# Mutating an antibody Fv against a Rhabditomorpha globin

The target is a globin domain-containing protein from Rhabditomorpha.

Target sequence, possibly one domain of the protein: MEDLHLTSEEKDMIKRSWKVLQKNLNQTAICIFEMIFTQSPDAKQLFPFMRISQSTKSREMEFHALRFMQVLESVVKFLNDPTMLNPLCDNLGRIHGRLSETRGFRTHHWSVFVECTLFHLRRVLAKENEFSELQLLDQTILCWRSILLALIERMKKFDEAPIVLLRAFSTH

Starting Fv, numbered sequentially along each chain: VH: QVQLQESGPGLVAPSQSLSITCTVSGFSLTDDDVNWVRQPPGKGLEWLGMIESGGSTNYNSALKSRLSISKDNSKSQVFLKMNSLHTDDTARYYCARESFQIMDYWGQGTTLTVSS VL: DIVLTQSPASLSASVGETVTITCRASGNVFGDLAWYQQKQGKSPQLLVYYASMLADGVPSRFSGSGSGTQYSLKINSLQPEDFGSYYCQHALRFPYTFGGGTKLEIK

The two are predicted to dock like this:
Amino acid sequence: MEDLHLTSEEKDMIKRSWKVLQKNLNQTAICIFEMIFTQSPDAKQLFPFMRISQSTKSREMEFHALRFMQVLESVVKFLNDPTMLNPLCDNLGRIHGRLSETRGFRTHHWSVFVECTLFHLRRVLAKENEFSELQLLDQTILCWRSILLALIERMKKFDEAPIVLLRAFSTH
Amino acid sequence: QVQLQESGPGLVAPSQSLSITCTVSGFSLTDDDVNWVRQPPGKGLEWLGMIESGGSTNYNSALKSRLSISKDNSKSQVFLKMNSLHTDDTARYYCARESFQIMDYWGQGTTLTVSS
Amino acid sequence: DIVLTQSPASLSASVGETVTITCRASGNVFGDLAWYQQKQGKSPQLLVYYASMLADGVPSRFSGSGSGTQYSLKINSLQPEDFGSYYCQHALRFPYTFGGGTKLEIK
């Protein structure tokens, strides 16, 4: 998170948008993951705790939605010192990097995650009067994009995909 | 129905090795992780280590040199081995399923007494 | 290692009272904290996960809260079956650790 640099105005935009977003975080996160799986059905295989059964799938989606909300809430709390998020990012990177043979440097999966997240953040914010002006909305979404990219870059450090992939093939 | 059951030797002499088996049912060891936790008489819970669905292991820092966790996915069994036992290792030993970093199902535990 | 410090170590309360048990972490655990109940002679049972989510079948008189380094378990309207020991536990990074426990005795 060392590369995340937001101005005081950008931090204010994030804090103000968070007050709107936190009202329906579970539903927003569920919508995000549903869109990811619709746009990239192969993305289901990147989440090895996601099961095919209807009841198991619903429970796993709730766990993902909760963890996603906790990440966003933590980002807002530590806007003034984002390196305090490093232990959380390391936990998330460890979880994502260890359980799927298809995880690694599939950049399109990270891009789909970012774009689906920003789409639903924009959708929720656009309904509020405070964010009805397009310039403010666009600037706020760009701030969230910077946050998501910084999180992903930190999580990618634990994928270690070139070395991990070579070791996995060597042990087969 | 998720179930875990520990079985072990009950009584072991100091300096010997412990081997405890956790037999699981209602879930696959290829899907979820298994943790080992112990509890000395009248004391609190101590995390010993875990084995991930993919086979990677992690251990309590203070006990790492004496612990080994392994599994046989086809037999639905997880194994805890501890070397160089002494009386402080007397405890009830539990295995627990971890799903989404949560220990949601626990075995009944098996008591180990280390006594000469 | 992240150390979890529970307070109080023991607690006596009457049926119908409300009690609060706290768990303080030596580093931020970012809500990756669970609460377990252990009745005497029994295995631990999951009560709360992710700081505030009730496990299936847990009565609504239980609630968890907190963030960062400070977490709490609250039991409203104590029932006789609530006596026992309570443990917090984090899973932010290895090694996982438990709090020292809180023994709840019902008068």

All structures and changes in binding described here come from prediction, not measurement.

1. Heavy E52W, in CDR-H2, gives a far lower predicted affinity. The glutamate lies against target R98 and forms a salt bridge with it, whereas with tryptophan the Fv cannot be placed reliably. Trading a complementary charge for a bulky ring is the likely cost. The starting design remains the parent.

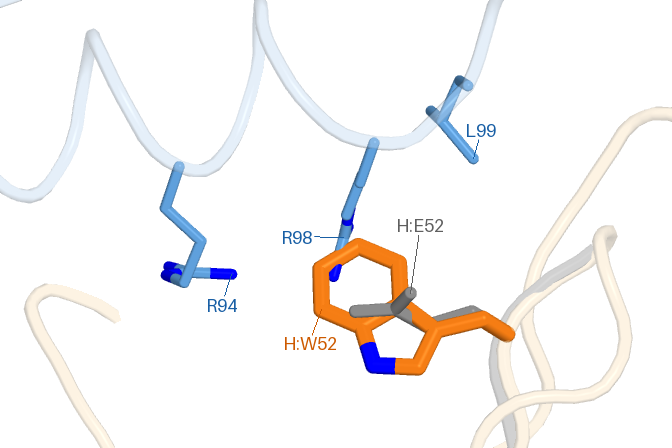
Heavy E52W overlaid on the parent's pose, with the old side chain gray, the new one orange and target R94, R98 and L99 blue. These views use one predicted model apiece and draw its polar contacts as dashes; the text counts only contacts that most of the models share.

2. Heavy F100M, in CDR-H3, is expected to enhance affinity and is carried forward. The phenylalanine rests against target F49 and F63, while the methionine finds no steady partner. Light M53 picks up target E62 and F63, and heavy I102 loses F63. A slimmer side chain may let the Fv settle differently, but the contacts do not clearly explain the gain.

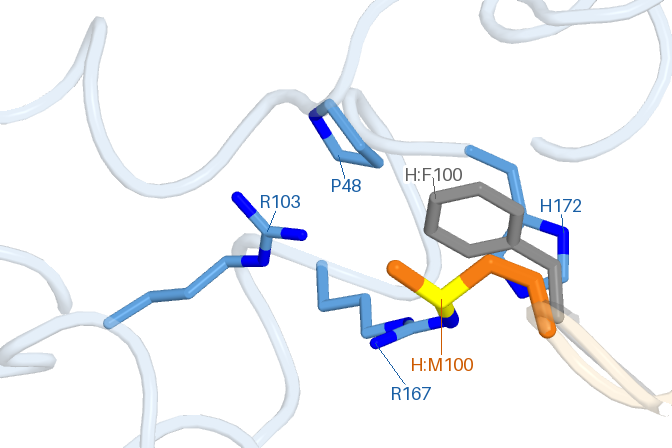
Heavy F100M, with the parent overlaid on the new pose, near target P48, R103, R167 and H172.

3. Light A91V, in CDR-L3, is computed to be strongly unfavorable and is dropped. The alanine's backbone hydrogen-bonds to target N91, and the mutant has no dependable binding pose. Valine could make the same bond, so the trouble may be a lack of room for its branched side chain.

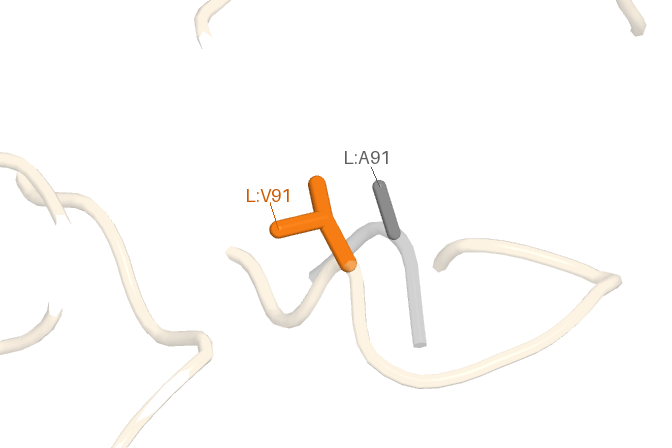
Light A91V, with no target residue close enough to draw.

4. Light F30L, in CDR-L1, is expected to be a much weaker binder, so the parent stands. The ring lies against target S74, F78, L85 and L88, and its backbone hydrogen-bonds to target R67. With leucine, the Fv's placement becomes uncertain. Hydrophobicity alone seems insufficient for this largely nonpolar patch, which probably needs the breadth of the ring.

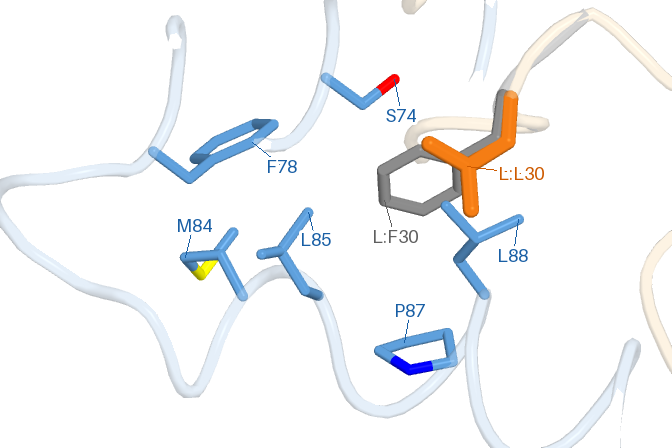
Light F30L overlaid on the parent's pose, beside target S74, F78, L85 and L88.

5. With light G31F, also in CDR-L1, predicted affinity is higher, and the mutant becomes the parent. Glycine only grazes target R67 and Q70, whereas phenylalanine settles against Q70 and E73. Although both are polar, their methylene groups offer a surface for a ring, and covering it plausibly supplies the gain.

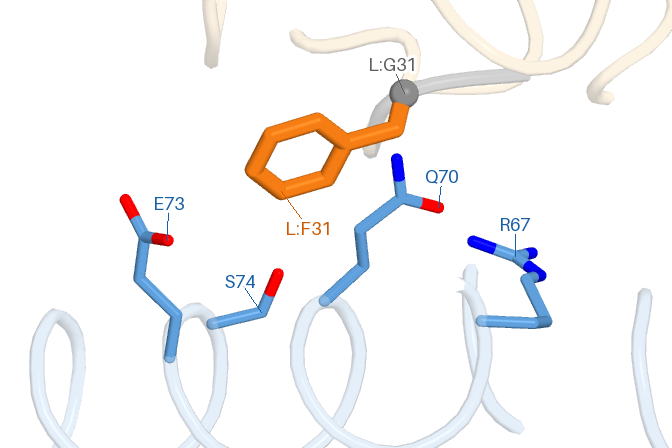
Light G31F beside target R67, Q70, E73 and S74.

6. Light R93K, in CDR-L3, leaves predicted affinity essentially unchanged and is not kept. Either residue merely brushes target N91 and R94, as fits a peripheral swap that preserves charge. Heavy S53 gains a hydrogen bond to target R98 and light M53 reaches target R59, without evident benefit.

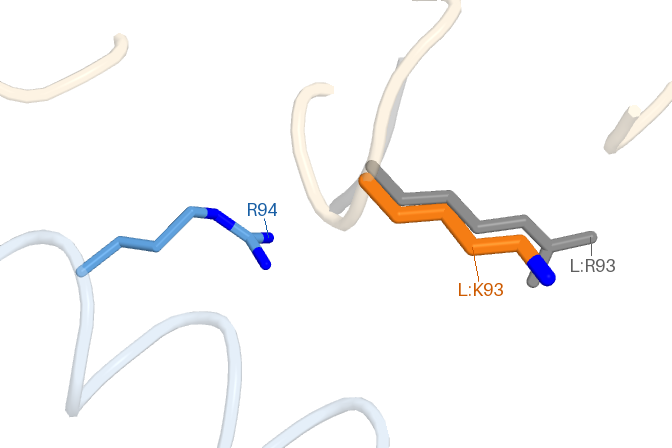
Light R93K near target R94.

7. Heavy M100L and D104M in CDR-H3, together with light Y50F in CDR-L2, are computed to be favorable, and all three enter the parent. Heavy M100 only skims target P48 and F49, while leucine sits against target M50. Heavy D104 has no lasting contact, while methionine reaches target I52 and S53. Light F50 keeps the tyrosine's packing against target F63 and R67 and its backbone hydrogen bond to Q70. Elsewhere, heavy I102 regains target F63, light Y49 meets target I52, and heavy S53 hydrogen-bonds to target R98. Better nonpolar coverage of the target's M50–S53 loop is a reasonable explanation, though no single mutation can take the credit.

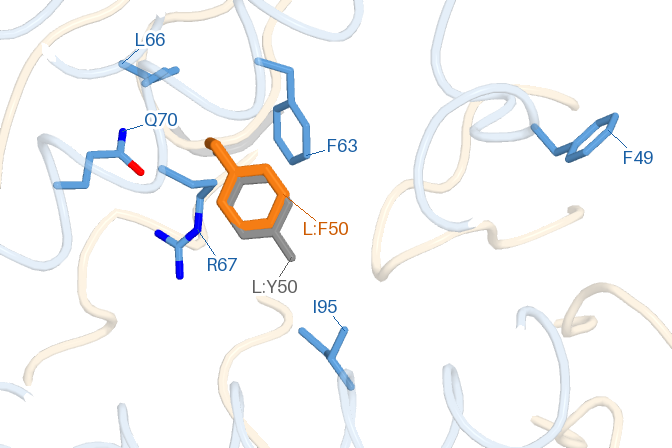
Light Y50F among target F49, F63, L66, R67, Q70 and I95.

8. Light L54D, in CDR-L2, is computed to be neutral, and the parent keeps its leucine. Both residues hydrogen-bond to target R59 through the backbone, which probably explains why the side chain matters little. New contacts from light M53 to target R59 and from light F94 to target R94 make no clear difference.

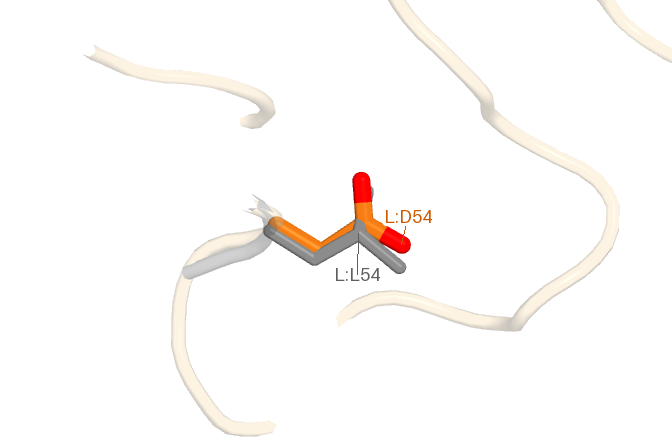
Light L54D, with no target residue near enough to show.

9. Heavy I102D, in CDR-H3, is expected to reduce affinity sharply and is discarded. Isoleucine lies against target I52 and F63, and aspartate holds neither, presumably because a carboxylate is costly to bury beside them. The Fv shifts, and light F50 gains packing with target Q70. However, heavy E52 loses its packing against target R98, heavy S53 its hydrogen bond to that arginine, and heavy R97 its hydrogen bond to the backbone of target R51.

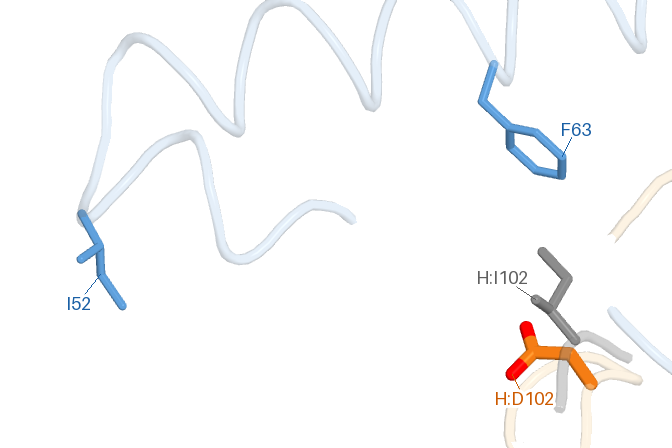
Heavy I102D beside target I52 and F63.

10. This step combines heavy S53T in CDR-H2, heavy Y105F in CDR-H3 and light F50L in CDR-L2; predicted affinity is about the same, so none is retained. Threonine loses the serine's hydrogen bond to target R98, and neither ring at heavy 105 steadily engages the target. Light L50 preserves the phenylalanine's contacts and adds target L66. Heavy L100 gains target F63, but heavy R97, I102 and M104 lose their links to target R51, I52 and S53, respectively. Gains and losses may simply cancel.

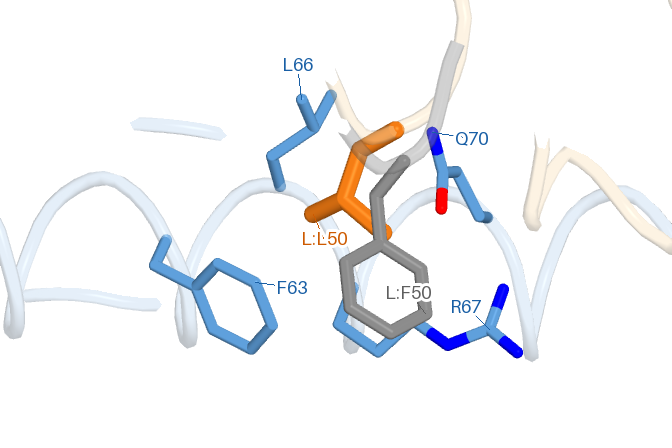
Light F50L beside target F63, L66, R67 and Q70.

11. Heavy I102L with light F31V and A91K is expected to make a far weaker binder, and the parent stays. Heavy L102 keeps target F63 but loses I52, and light V31 keeps target Q70 but loses E73. Light K91 gives up the backbone hydrogen bond to target N91. The pose moves, breaking the hydrogen bonds from heavy S53, R97 and Q101 to the target. Step 3 makes light 91 a suspect, but the three effects cannot be separated.

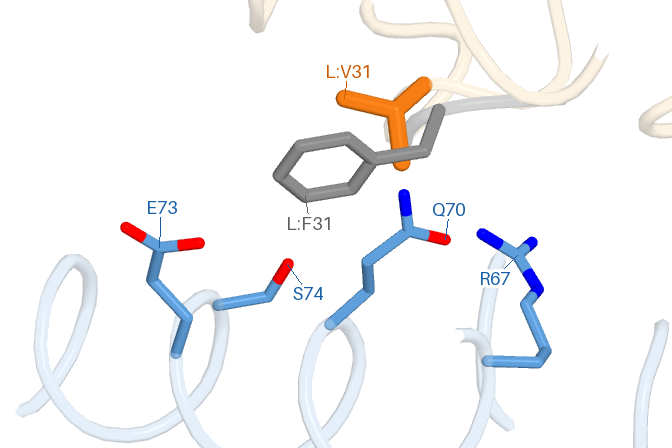
Light F31V near target R67, Q70, E73 and S74.

12. Predicted affinity is lower for heavy Q101V, in CDR-H3, so the glutamine stays. Both residues rest against target I95, but only glutamine hydrogen-bonds to target N91, which suggests that its amide matters. Light F94 gains target R94, while the heavy E52 and S53 contacts with target R98 and the heavy R97 bond to target R51 disappear.

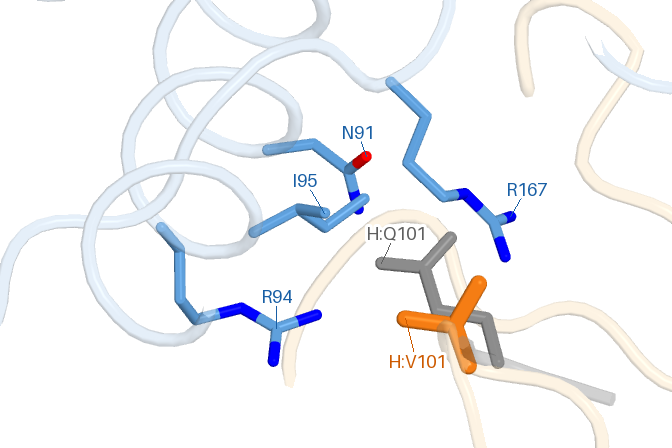
Heavy Q101V near target N91, R94, I95 and R167.

13. Heavy D33E in CDR-H1, heavy S99N in CDR-H3 and light F30E are together computed to be highly unfavorable and are set aside. In the parent, heavy D33 forms a salt bridge with target R98, heavy S99 lightly touches target R51 and I52, and light F30 covers the patch around target F78. The mutant yields no trustworthy pose. A charge on that nonpolar patch is a plausible cause, though the heavy mutations may contribute.

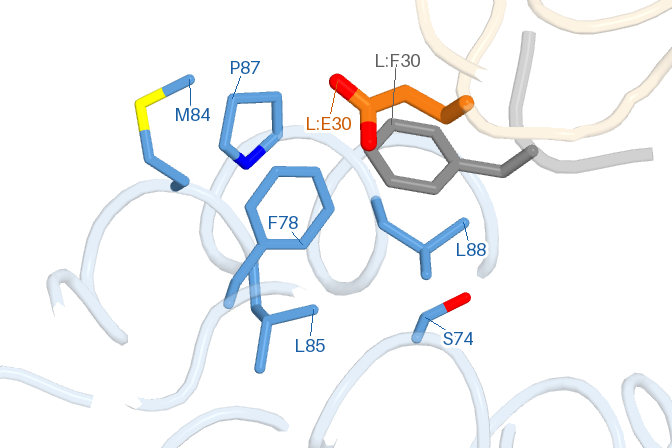
Light F30E with target S74, F78, L85 and L88.

14. Light F30H is expected to reduce affinity greatly and is not adopted. Histidine still meets target F78 and L88 but loses S74, L85 and the backbone hydrogen bond to R67. The Fv shifts, and heavy S53, R97 and I102 lose their links to target R98, R51 and I52, respectively. A smaller, more polar ring is apparently no substitute for phenylalanine.

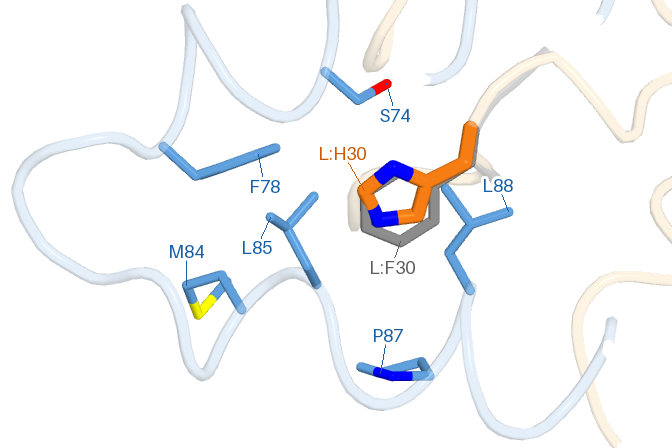
Light F30H beside target S74, F78, L85 and L88.

The best design is the parent from step 7, which carries heavy F100L (by way of methionine) and D104M, and light G31F and Y50F. Its predicted affinity is far higher than that of the starting Fv, and its interface is modelled with confidence.

Final Fv: VH: QVQLQESGPGLVAPSQSLSITCTVSGFSLTDDDVNWVRQPPGKGLEWLGMIESGGSTNYNSALKSRLSISKDNSKSQVFLKMNSLHTDDTARYYCARESLQIMMYWGQGTTLTVSS VL: DIVLTQSPASLSASVGETVTITCRASGNVFFDLAWYQQKQGKSPQLLVYFASMLADGVPSRFSGSGSGTQYSLKINSLQPEDFGSYYCQHALRFPYTFGGGTKLEIK

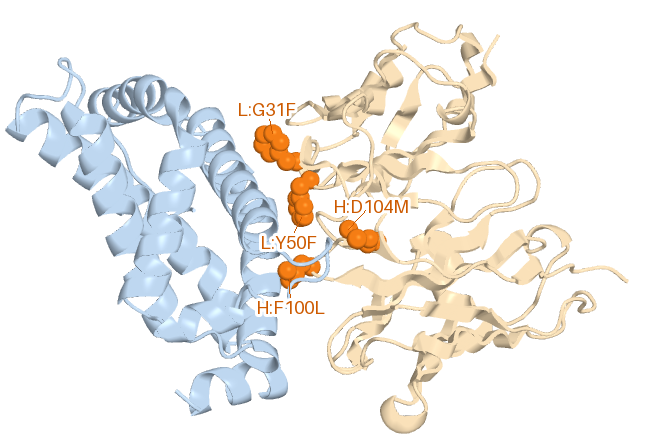
The final complex, with the target pale blue, the Fv pale orange and side chains that differ from the start as orange spheres.

Against this target, the predictions favor broad nonpolar packing supported by specific polar contacts. On the light chain, they favor phenylalanine at 30 for the patch of target F78, L85 and L88, and another at 31 over target Q70 and E73. Light Y49, F50 and M53 gather around target F63. On the heavy chain, L100, I102 and M104 supply hydrophobic side chains for the target's M50–S53 loop, although L100 and M104 are only tested as part of a group.

The favored polar contacts pair acids with target arginines: heavy D32 with R51, heavy D33 and E52 with R98, and light D56 with R59. Target N91 is best served by glutamine at heavy 101 and the backbones of light A91 and L92. The predictions argue against replacing light F30, enlarging light A91, putting tryptophan at heavy 52, removing the amide at heavy 101, or placing an acid at heavy 102.